# Mutating a nanobody against a bacterial DUF427 domain-containing protein

The target is a bacterial DUF427 domain-containing protein.

Target sequence: MSMRPPAQPPGPGQESVWDYPRPPRLEPFDGTITVELGGTVIASTDRGWRVLETSHPPTYYLPREAFAPGALRDAPGSSWCEWKGQARYYDLVTEARTAPQAAWTYPAPTRGFESIAGAIAVMAGQVDRCTVNGETVEPQPGGFYGGWITSWIVGPFKGVPGSMGW

Starting nanobody, numbered sequentially along the chain: QVQLVESGGGLVQAGGSLRLSCAASRSNIRIAAMGWYRQAPGKQRELVADITRDGTTNYADSVKGRFTIARDNAKNTAYLQMNSLKPEDTAVYYCNALLLYPDGGDLWGQGTQVTVSS

Folding the sequences together gives this model.
Amino acid sequence: MSMRPPAQPPGPGQESVWDYPRPPRLEPFDGTITVELGGTVIASTDRGWRVLETSHPPTYYLPREAFAPGALRDAPGSSWCEWKGQARYYDLVTEARTAPQAAWTYPAPTRGFESIAGAIAVMAGQVDRCTVNGETVEPQPGGFYGGWITSWIVGPFKGVPGSMGW
Amino acid sequence: QVQLVESGGGLVQAGGSLRLSCAASRSNIRIAAMGWYRQAPGKQRELVADITRDGTTNYADSVKGRFTIARDNAKNTAYLQMNSLKPEDTAVYYCNALLLYPDGGDLWGQGTQVTVSS
């Protein structure tokens, strides 16, 4: 049932989100990921994962231990992913600022996603700044997916107006 | 699980109006966007209109100025007011909802027939 816009070919060193698979693929990510909130870096790692799915910028997952003590607070609610299972939310908390439901985890992910059990992903638009390899991330629009846009990722991205069926 | 329930379709004369409704079967889920697609026999499914949680709307060129989409976030319900209907608007109209993050889950309704007679 998906409609597919004309994809632009990626240039050297770029990835097109339209070459990503559906169902999504999980892969290790060896680059540096940071999350900033309330004027401080609340998470940092040089080892994580990314999930690649057609039409979406990658979602990055960080090990739970990458987060500063006290930065993750259990939040109400859950969501269900047909590919990964049930998600649980966290507030991200600093002394200066709390970002409600800005992070999530899959505590018991389905087959193929076992490596991210308990790992944490962040909605980039709900915190001050996320980086990948030092580059500031642009949040995926639309509020329905947690994709992180960087200069080597090319769209068009699901979430822009008119993209619901992609 | 969660289902989308459409209503409001039917047969109408050209120039007439219909109002479609689409409600999620549970109010405790959070929906980032809702909208309608339509498919006429032998044609590809096409976007009609969508609306985000914050109220931002988008319309296909073929319906701009004739159709209006709205939503009630508390009821997880979207409405499509279809005015000045034309025979080329004849199609099955499918409601679609994108679940709020993290992972872009889609819900689809079973479709409601809209038939516009000349």

All structures and mutation effects here are computed predictions, not measurements.

## Variant 1: Asn58Phe

Asn58, in the binder's CDR2, only grazes target Gly162. The predicted effect of Asn58Phe on affinity is detrimental, so the starting design remains the parent. The variant has no reliable pose, which leaves the loss unexplained.

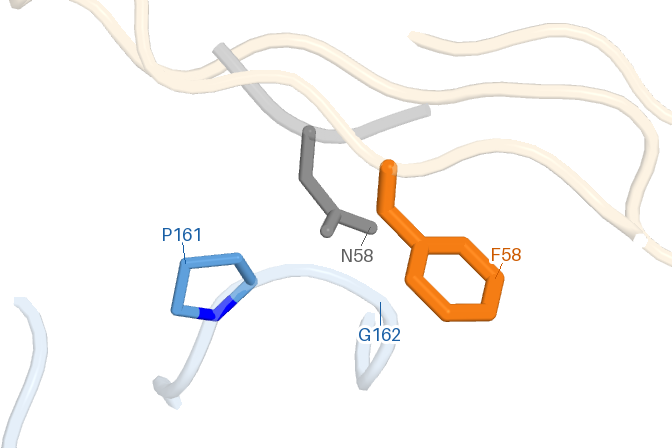
Asn58Phe near target Pro161 and Gly162, with the old side chain gray, the new one orange and the target's residues blue. Dashes in these pictures mark polar contacts in a single prediction; the text follows the consensus of the predictions, so the two can differ.

## Variant 2: Leu98Met/Leu99Trp/Gly104Ser

All three mutations sit in CDR3. Leu98 rests against target Phe144 and Lys158, Leu99 brushes target Phe144, and Gly104 lightly touches target Phe144 and Tyr145.

With these changes, the binder is predicted to bind far less tightly, and they are dropped. No trustworthy complex emerges. Extra bulk may crowd the loop, but the blame cannot be assigned to one mutation.

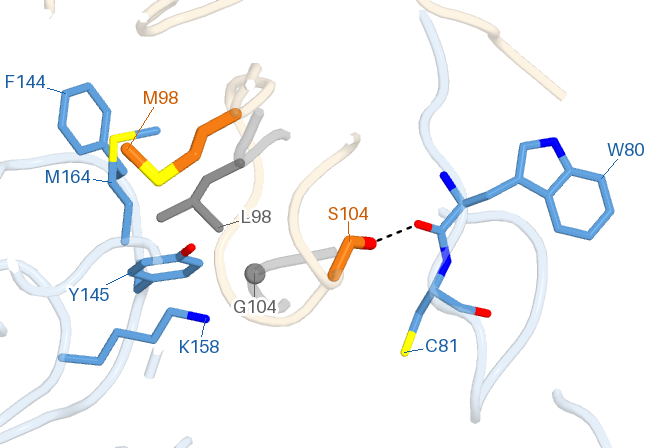
Leu98Met and Gly104Ser with target residues including Phe144, Tyr145 and Lys158.

## Variant 3: Ala32Tyr/Leu98Ile/Tyr101Phe

Ala32 in CDR1 and Leu98 both lean on target Phe144. Tyr101 in CDR3 nestles among target Tyr89, Trp104, Met123, Phe144 and Tyr145. Its hydroxyl hydrogen-bonds to target Gln126 and the backbone of target Gln101, while its own backbone bonds to target Tyr89 and Phe144.

This set is predicted to underperform the parent by a wide margin, and its placement is uncertain. Losing the hydroxyl is a plausible cause, as is putting a large ring at position 32.

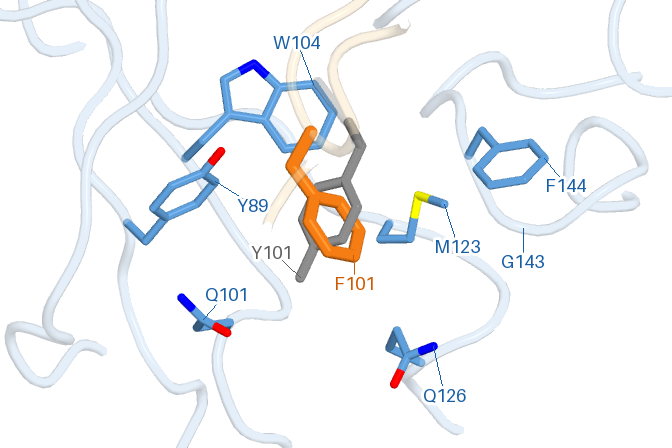
Tyr101Phe among target residues including Tyr89, Gln101, Trp104 and Gln126.

## Variant 4: Ala33Ile/Thr52Met/Asn58Phe

Ala33 in CDR1 touches target Met164. In CDR2, Thr52 has no consistent partner and Asn58 only skims target Gly162. The expected effect on affinity is beneficial, and this variant becomes the parent.

Ile33 reaches target Gly159 as well as Met164, Met52 meets target Pro161, and Phe58 covers target Pro161 and Gly162. The pose shifts: binder Asp50 gains a hydrogen bond to the backbone of target Gly162, and binder Leu100 meets target Gly143. In exchange, the binder gives up Tyr101's bond to target Tyr89, Pro102's contact with target Ala87 and Asp106's salt bridge to target Lys158.

Larger nonpolar side chains probably suit this target loop because proline and glycine offer accessible surfaces to pack against. Phe58 was unfavorable alone, so any benefit from it seems to depend on its companions.

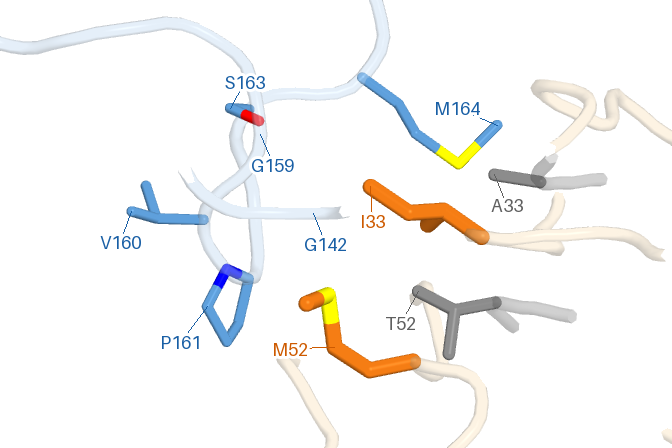
Ala33Ile and Thr52Met beside target residues including Gly159, Pro161 and Met164.

## Variant 5: Ala32Asn/Asn96Leu

In the new parent, Ala32 makes only glancing contact with target Gly142 and Phe144, while Asn96 in CDR3 lies against target Met164. With Ala32Asn/Asn96Leu, the modelled binder holds the target less tightly, so the parent stays.

Asn32 bonds to the backbone of target Gly142 and touches target Phe144, Leu96 keeps the methionine contact, and binder Asp106 regains its salt bridge. These contacts look favorable and do not explain the decline.

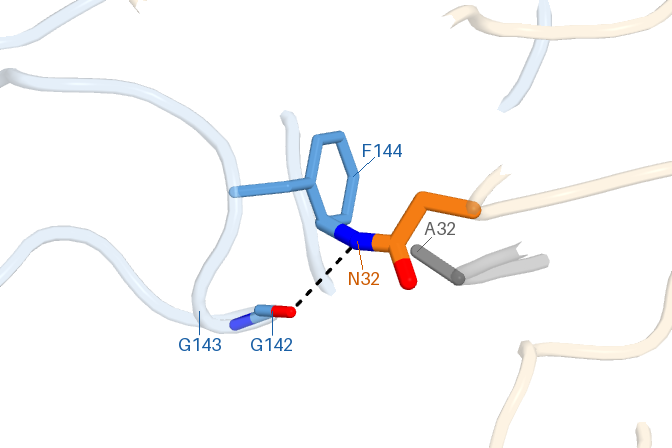
Ala32Asn with target Gly142, Gly143 and Phe144.

## Variant 6: Asn96Leu/Leu100Pro

Both positions belong to CDR3, with Asn96 against target Met164 and Leu100 against target Gly143. The pair outperforms the parent in the prediction and is carried forward.

Leu96 stays on the methionine, and Pro100 just brushes target Phe144. Binder Tyr101 recovers its backbone bond to target Tyr89, and binder Pro102 settles against target Ala87 and Tyr106. Two hydrogen bonds disappear, from binder Tyr37 to target Gly165 and from binder Tyr101 to target Gly143.

Proline may help by restricting the loop to a shape that seats its neighbors well. Leucine is a reasonable partner for methionine, although this comparison cannot separate the two mutations.

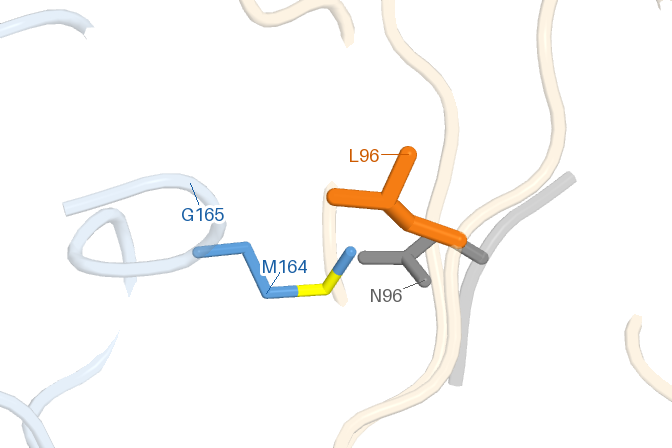
Asn96Leu next to target Met164 and Gly165.

## Variant 7: Ala97Leu/Tyr101Phe/Asp103Glu

Within CDR3, Ala97 barely reaches target Met164, Tyr101 occupies the largely aromatic pocket, and Asp103 rests on target Trp80 and Cys81. The computed effect on affinity is strongly detrimental.

Leu97 adds little. Phe101 remains in the pocket but loses the tyrosine's hydrogen bonds and its packing with target Phe144 and Tyr145. Glu103 only grazes target Ser79, and binder Pro102 leaves target Ala87 and Tyr106. The loop tip seems to be unseated, perhaps by the missing hydroxyl, though either other mutation could contribute.

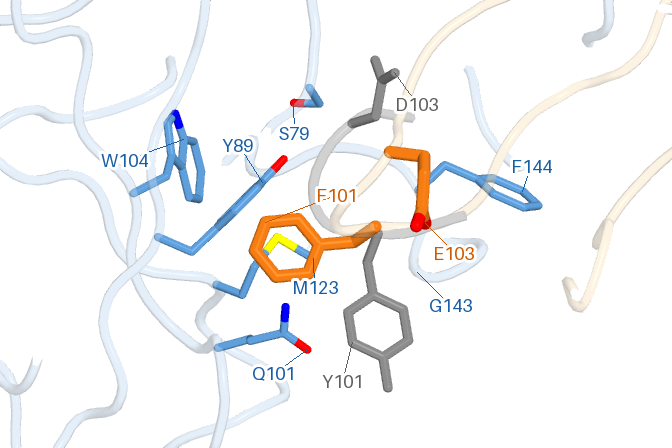
Tyr101Phe and Asp103Glu with target residues including Ser79, Tyr89 and Trp104, the old binder laid onto the new pose.

## Variant 8: Ala32Ile/Asp50Asn/Leu96Phe

Ala32 now sits against target Phe144. Asp50 in CDR2 bonds to the backbone of target Gly162, and both it and Leu96 touch target Met164. With these three mutations, the binder is expected to bind much more weakly.

There is no dependable pose to inspect. Phenylalanine might overfill the space around the methionine, and neutral asparagine might accept a backbone hydrogen bond less well than aspartate.

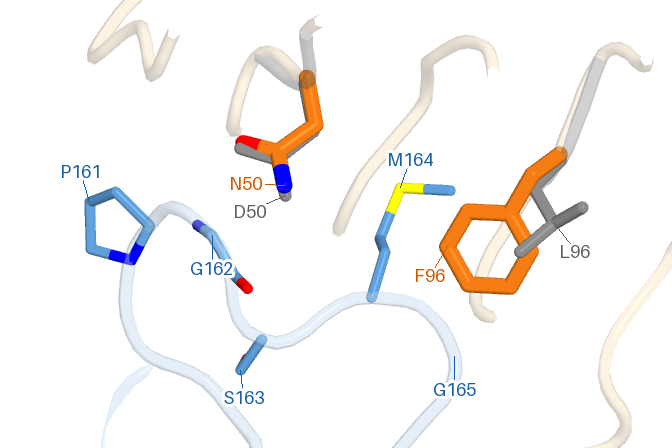
Asp50Asn and Leu96Phe, laid onto the parent's pose, near target residues including Gly162 and Met164.

## Variant 9: Met52Thr/Phe58Asn/Leu96Asn

This variant restores three starting residues. Met52 and Phe58 share target Pro161, Phe58 also covers target Gly162, and Leu96 meets target Met164. The set is predicted to fall far behind the parent.

The binder finds no convincing placement. Swapping three nonpolar side chains for smaller polar ones probably strips away much of the packing along this target loop.

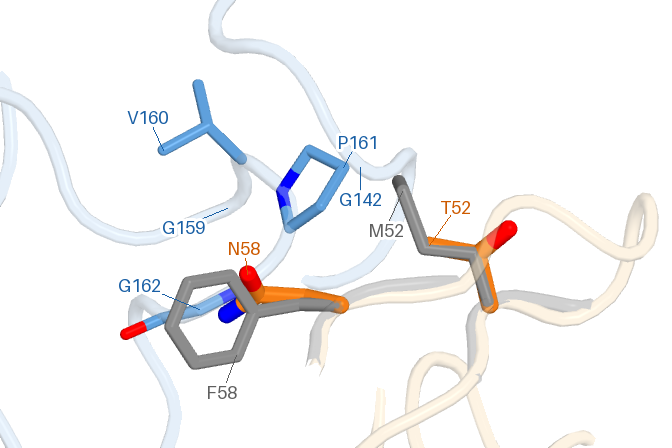
Met52Thr and Phe58Asn, overlaid on the parent's pose, with target residues including Val160, Pro161 and Gly162.

## Variant 10: Thr57Asp

Thr57 in CDR2 makes marginal contact with target Pro161. Essentially no effect on affinity is expected from Thr57Asp, and the parent is kept.

Asp57 is just as peripheral, although binder Asp50 gains a bond to the backbone of target Met164. The side chain at 57 probably faces solvent, where a charge is easily tolerated.

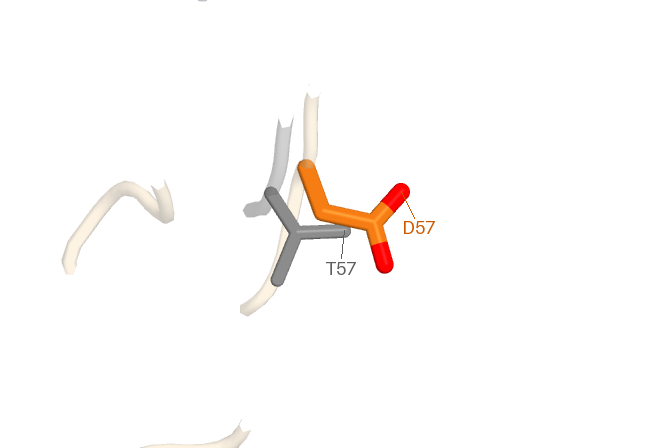
Thr57Asp, with no target residue close enough to be drawn.

## Variant 11: Ala32Phe/Leu96Asn

Ala32 contacts target Phe144, and Leu96 contacts target Met164. With Ala32Phe/Leu96Asn, predicted binding is far weaker, and the complex is poorly defined.

Tyrosine, isoleucine and now phenylalanine at position 32 have all appeared in large losses, suggesting little room for bulky hydrophobic groups. None was tested alone, however, and the polar replacement at 96 may also matter.

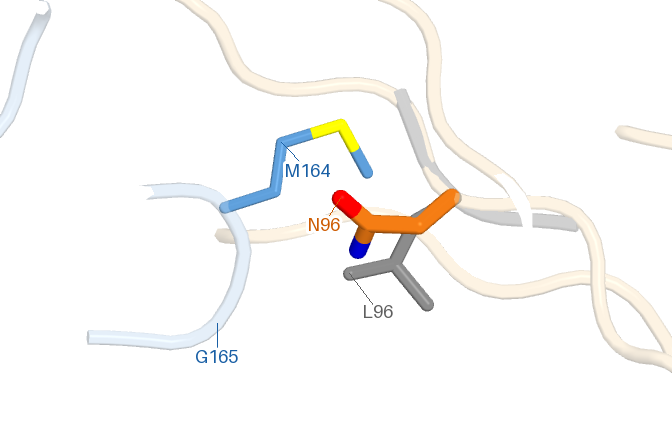
Leu96Asn, placed on the parent's pose, beside target Met164 and Gly165.

## Variant 12: Leu99Ile/Asp103Arg/Asp106Phe

In CDR3, Leu99 skims target Phe144 and Asp103 lies on target Trp80 and Cys81. Asp106 forms its salt bridge with target Lys158 in this parent. The variant's computed standing is far below the parent's.

No clear pose results. Phenylalanine cannot keep the salt bridge, and a long, positive arginine may fit poorly where a short acid sat.

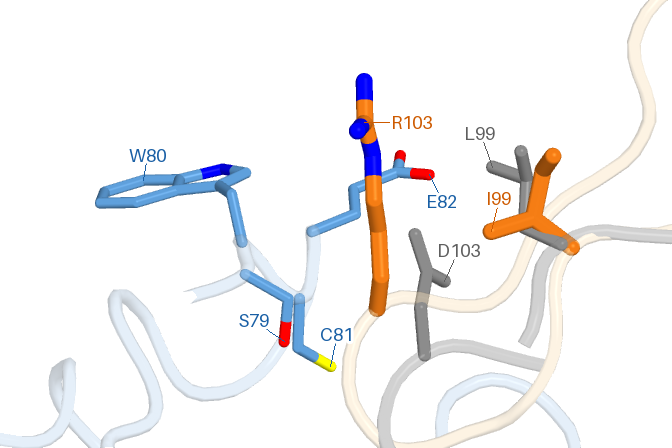
Asp103Arg and Leu99Ile with target Ser79, Trp80, Cys81 and Glu82.

## Variant 13: Met34His/Phe58Ser

Met34 in CDR1 hardly touches target Met164, whereas Phe58 lies across target Pro161 and Gly162. The modelled effect on affinity is severely detrimental, with no credible binding geometry.

Serine would remove the ring's packing surface. Position 34 usually points into a nanobody's core, so histidine could also disturb the support for CDR1.

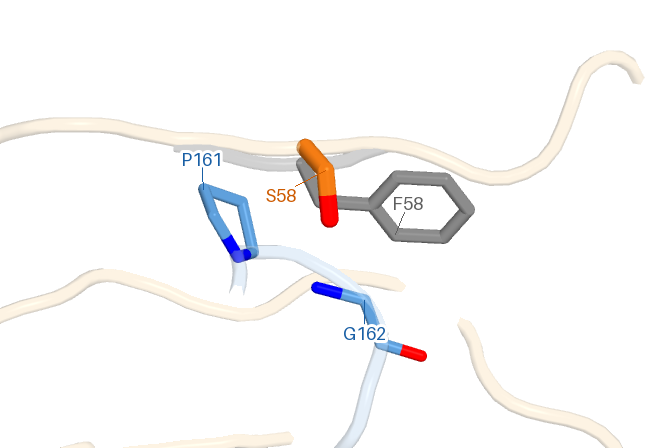
Phe58Ser, laid onto the parent's pose, by target Pro161 and Gly162.

## Variant 14: Asp50Asn/Gly104Ile

Asp50 engages target Gly162 and Met164, while Gly104 sits at the fringe of target Phe144, Tyr145 and Lys158. With this pair, the binder is predicted to grip the target much less tightly.

The pose is unresolved. Glycine allows turns and close approaches that branched isoleucine resists, so CDR3 may be distorted. Losing the charge at 50 is another candidate.

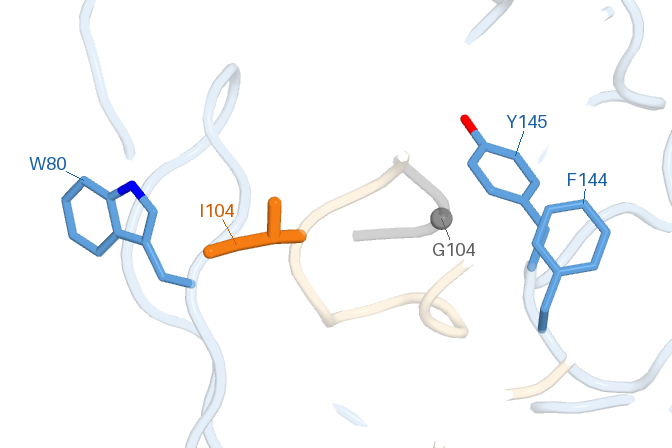
Gly104Ile, overlaid on the parent's pose, with target Trp80, Phe144 and Tyr145.

## Variant 15: Asp50Tyr/Asp106Met

Both binder aspartates have polar partners: the backbone of target Gly162 for Asp50, and target Lys158 for Asp106. This set is expected to underperform the parent badly.

The variant cannot be placed with confidence. Removing both carboxylates probably costs those interactions, and tyrosine may be too large beside target Met164.

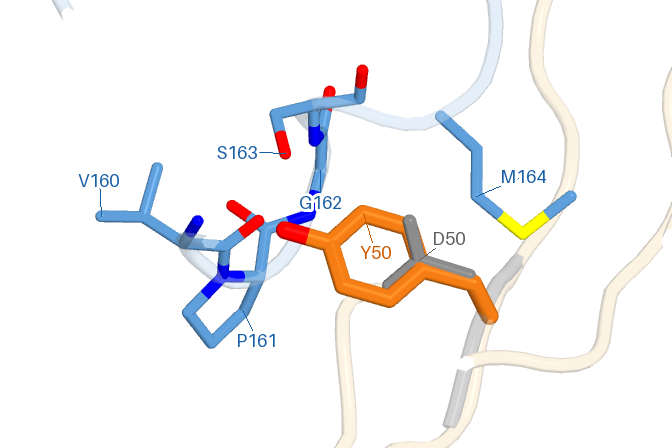
Asp50Tyr, placed on the parent's pose, along target Val160 through Met164.

## Variant 16: Met34Val/Phe58His/Tyr101Ile

Met34 grazes target Met164, Phe58 covers target Pro161 and Gly162, and Tyr101 fills its pocket. The predicted effect on affinity is heavily detrimental.

Val34 and His58 keep their predecessors' contacts. Ile101 retains the bonds made by its backbone, but loses the packing with target Trp104 and the side-chain bond to target Gln101. Binder Asp103 leaves target Trp80, gaining a salt bridge to target Lys84 and a hydrogen bond to target Tyr106. An underfilled pocket is a likely cause of the loss, though the other two mutations cannot be cleared.

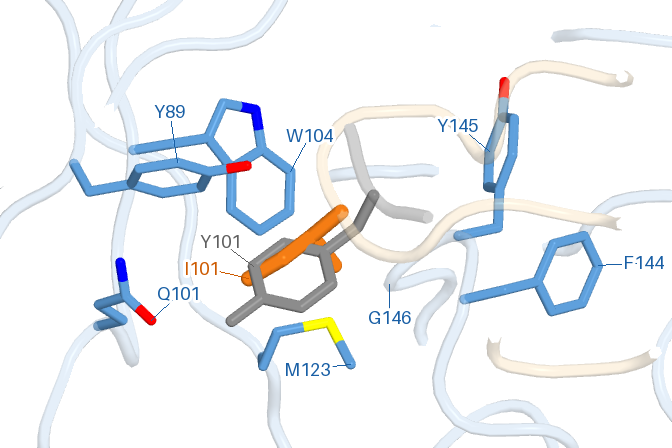
Tyr101Ile among target residues including Tyr89, Gln101, Trp104 and Met123.

## Variant 17: Ala32Asn

Ala32 rests against target Phe144. With Ala32Asn alone, the binder is predicted to bind more tightly, and the mutation is kept.

Asn32 hydrogen-bonds to the backbones of target Gly142 and Gly143. A small amide probably suits this spot because glycines leave their backbone accessible.

Variant 5 also carried Asn32 and Leu96, yet lost ground. It differs from this design only in having leucine at 100, so Pro100 is favored in this background despite hardly touching the target.

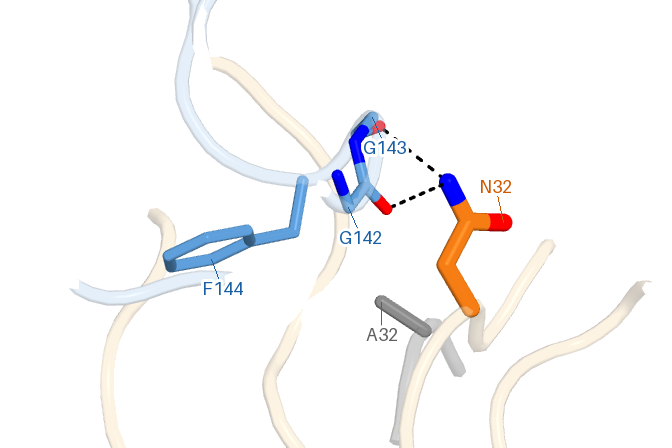
Ala32Asn beside target Gly142, Gly143 and Phe144.

## The resulting design

The best design is variant 17, which carries Ala32Asn/Ala33Ile/Thr52Met/Asn58Phe/Asn96Leu/Leu100Pro. It is predicted to bind far better than the starting nanobody, and its interface is modelled with confidence.

Final sequence: QVQLVESGGGLVQAGGSLRLSCAASRSNIRINIMGWYRQAPGKQRELVADIMRDGTTFYADSVKGRFTIARDNAKNTAYLQMNSLKPEDTAVYYCLALLPYPDGGDLWGQGTQVTVSS

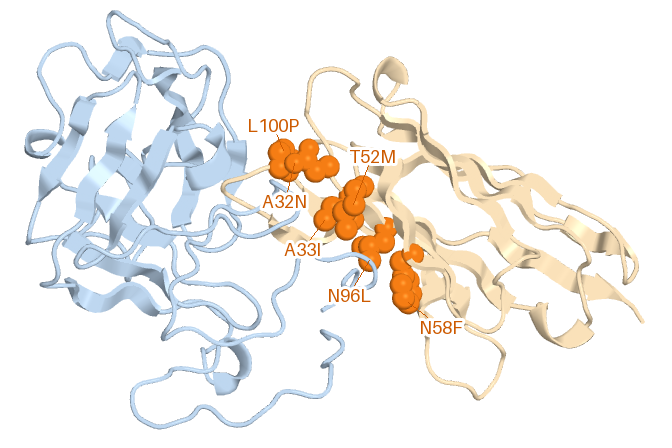
The whole final complex, with the target pale blue, the binder pale orange and side chains that differ from the start as orange spheres.

## What this target wants from a binder

The predictions favor a tyrosine at binder position 101. Its ring sits among target Tyr89, Trp104, Met123 and Tyr145, and its hydroxyl bonds to target Gln101 and Gln126. Around it, Pro100 probably shapes the loop, Pro102 adds packing against the target's aromatic rings, and a short Asp103 lies on target Trp80 and Cys81.

They also favor nonpolar cover for the target loop from Gly159 to Met164. Binder Ile33, Tyr37, Leu96 and Leu98 surround target Met164, while binder Met52 and Phe58 flank target Pro161. Short polar side chains complete the fit: Asn32 and Asp50 bond to the backbone of target glycines, and Asp106 pairs with target Lys158.

The predictions disfavor variants that replace Tyr101, put bulky hydrophobic groups at 32, enlarge Gly104, exchange Phe58 for a polar residue, or replace the aspartates at 50, 103 and 106. Those warnings all come from combined mutations, so the individual costs are uncertain. Context matters for the gains too, since Phe58, Asn32 and Leu96 each appear in a losing variant as well as in the best design.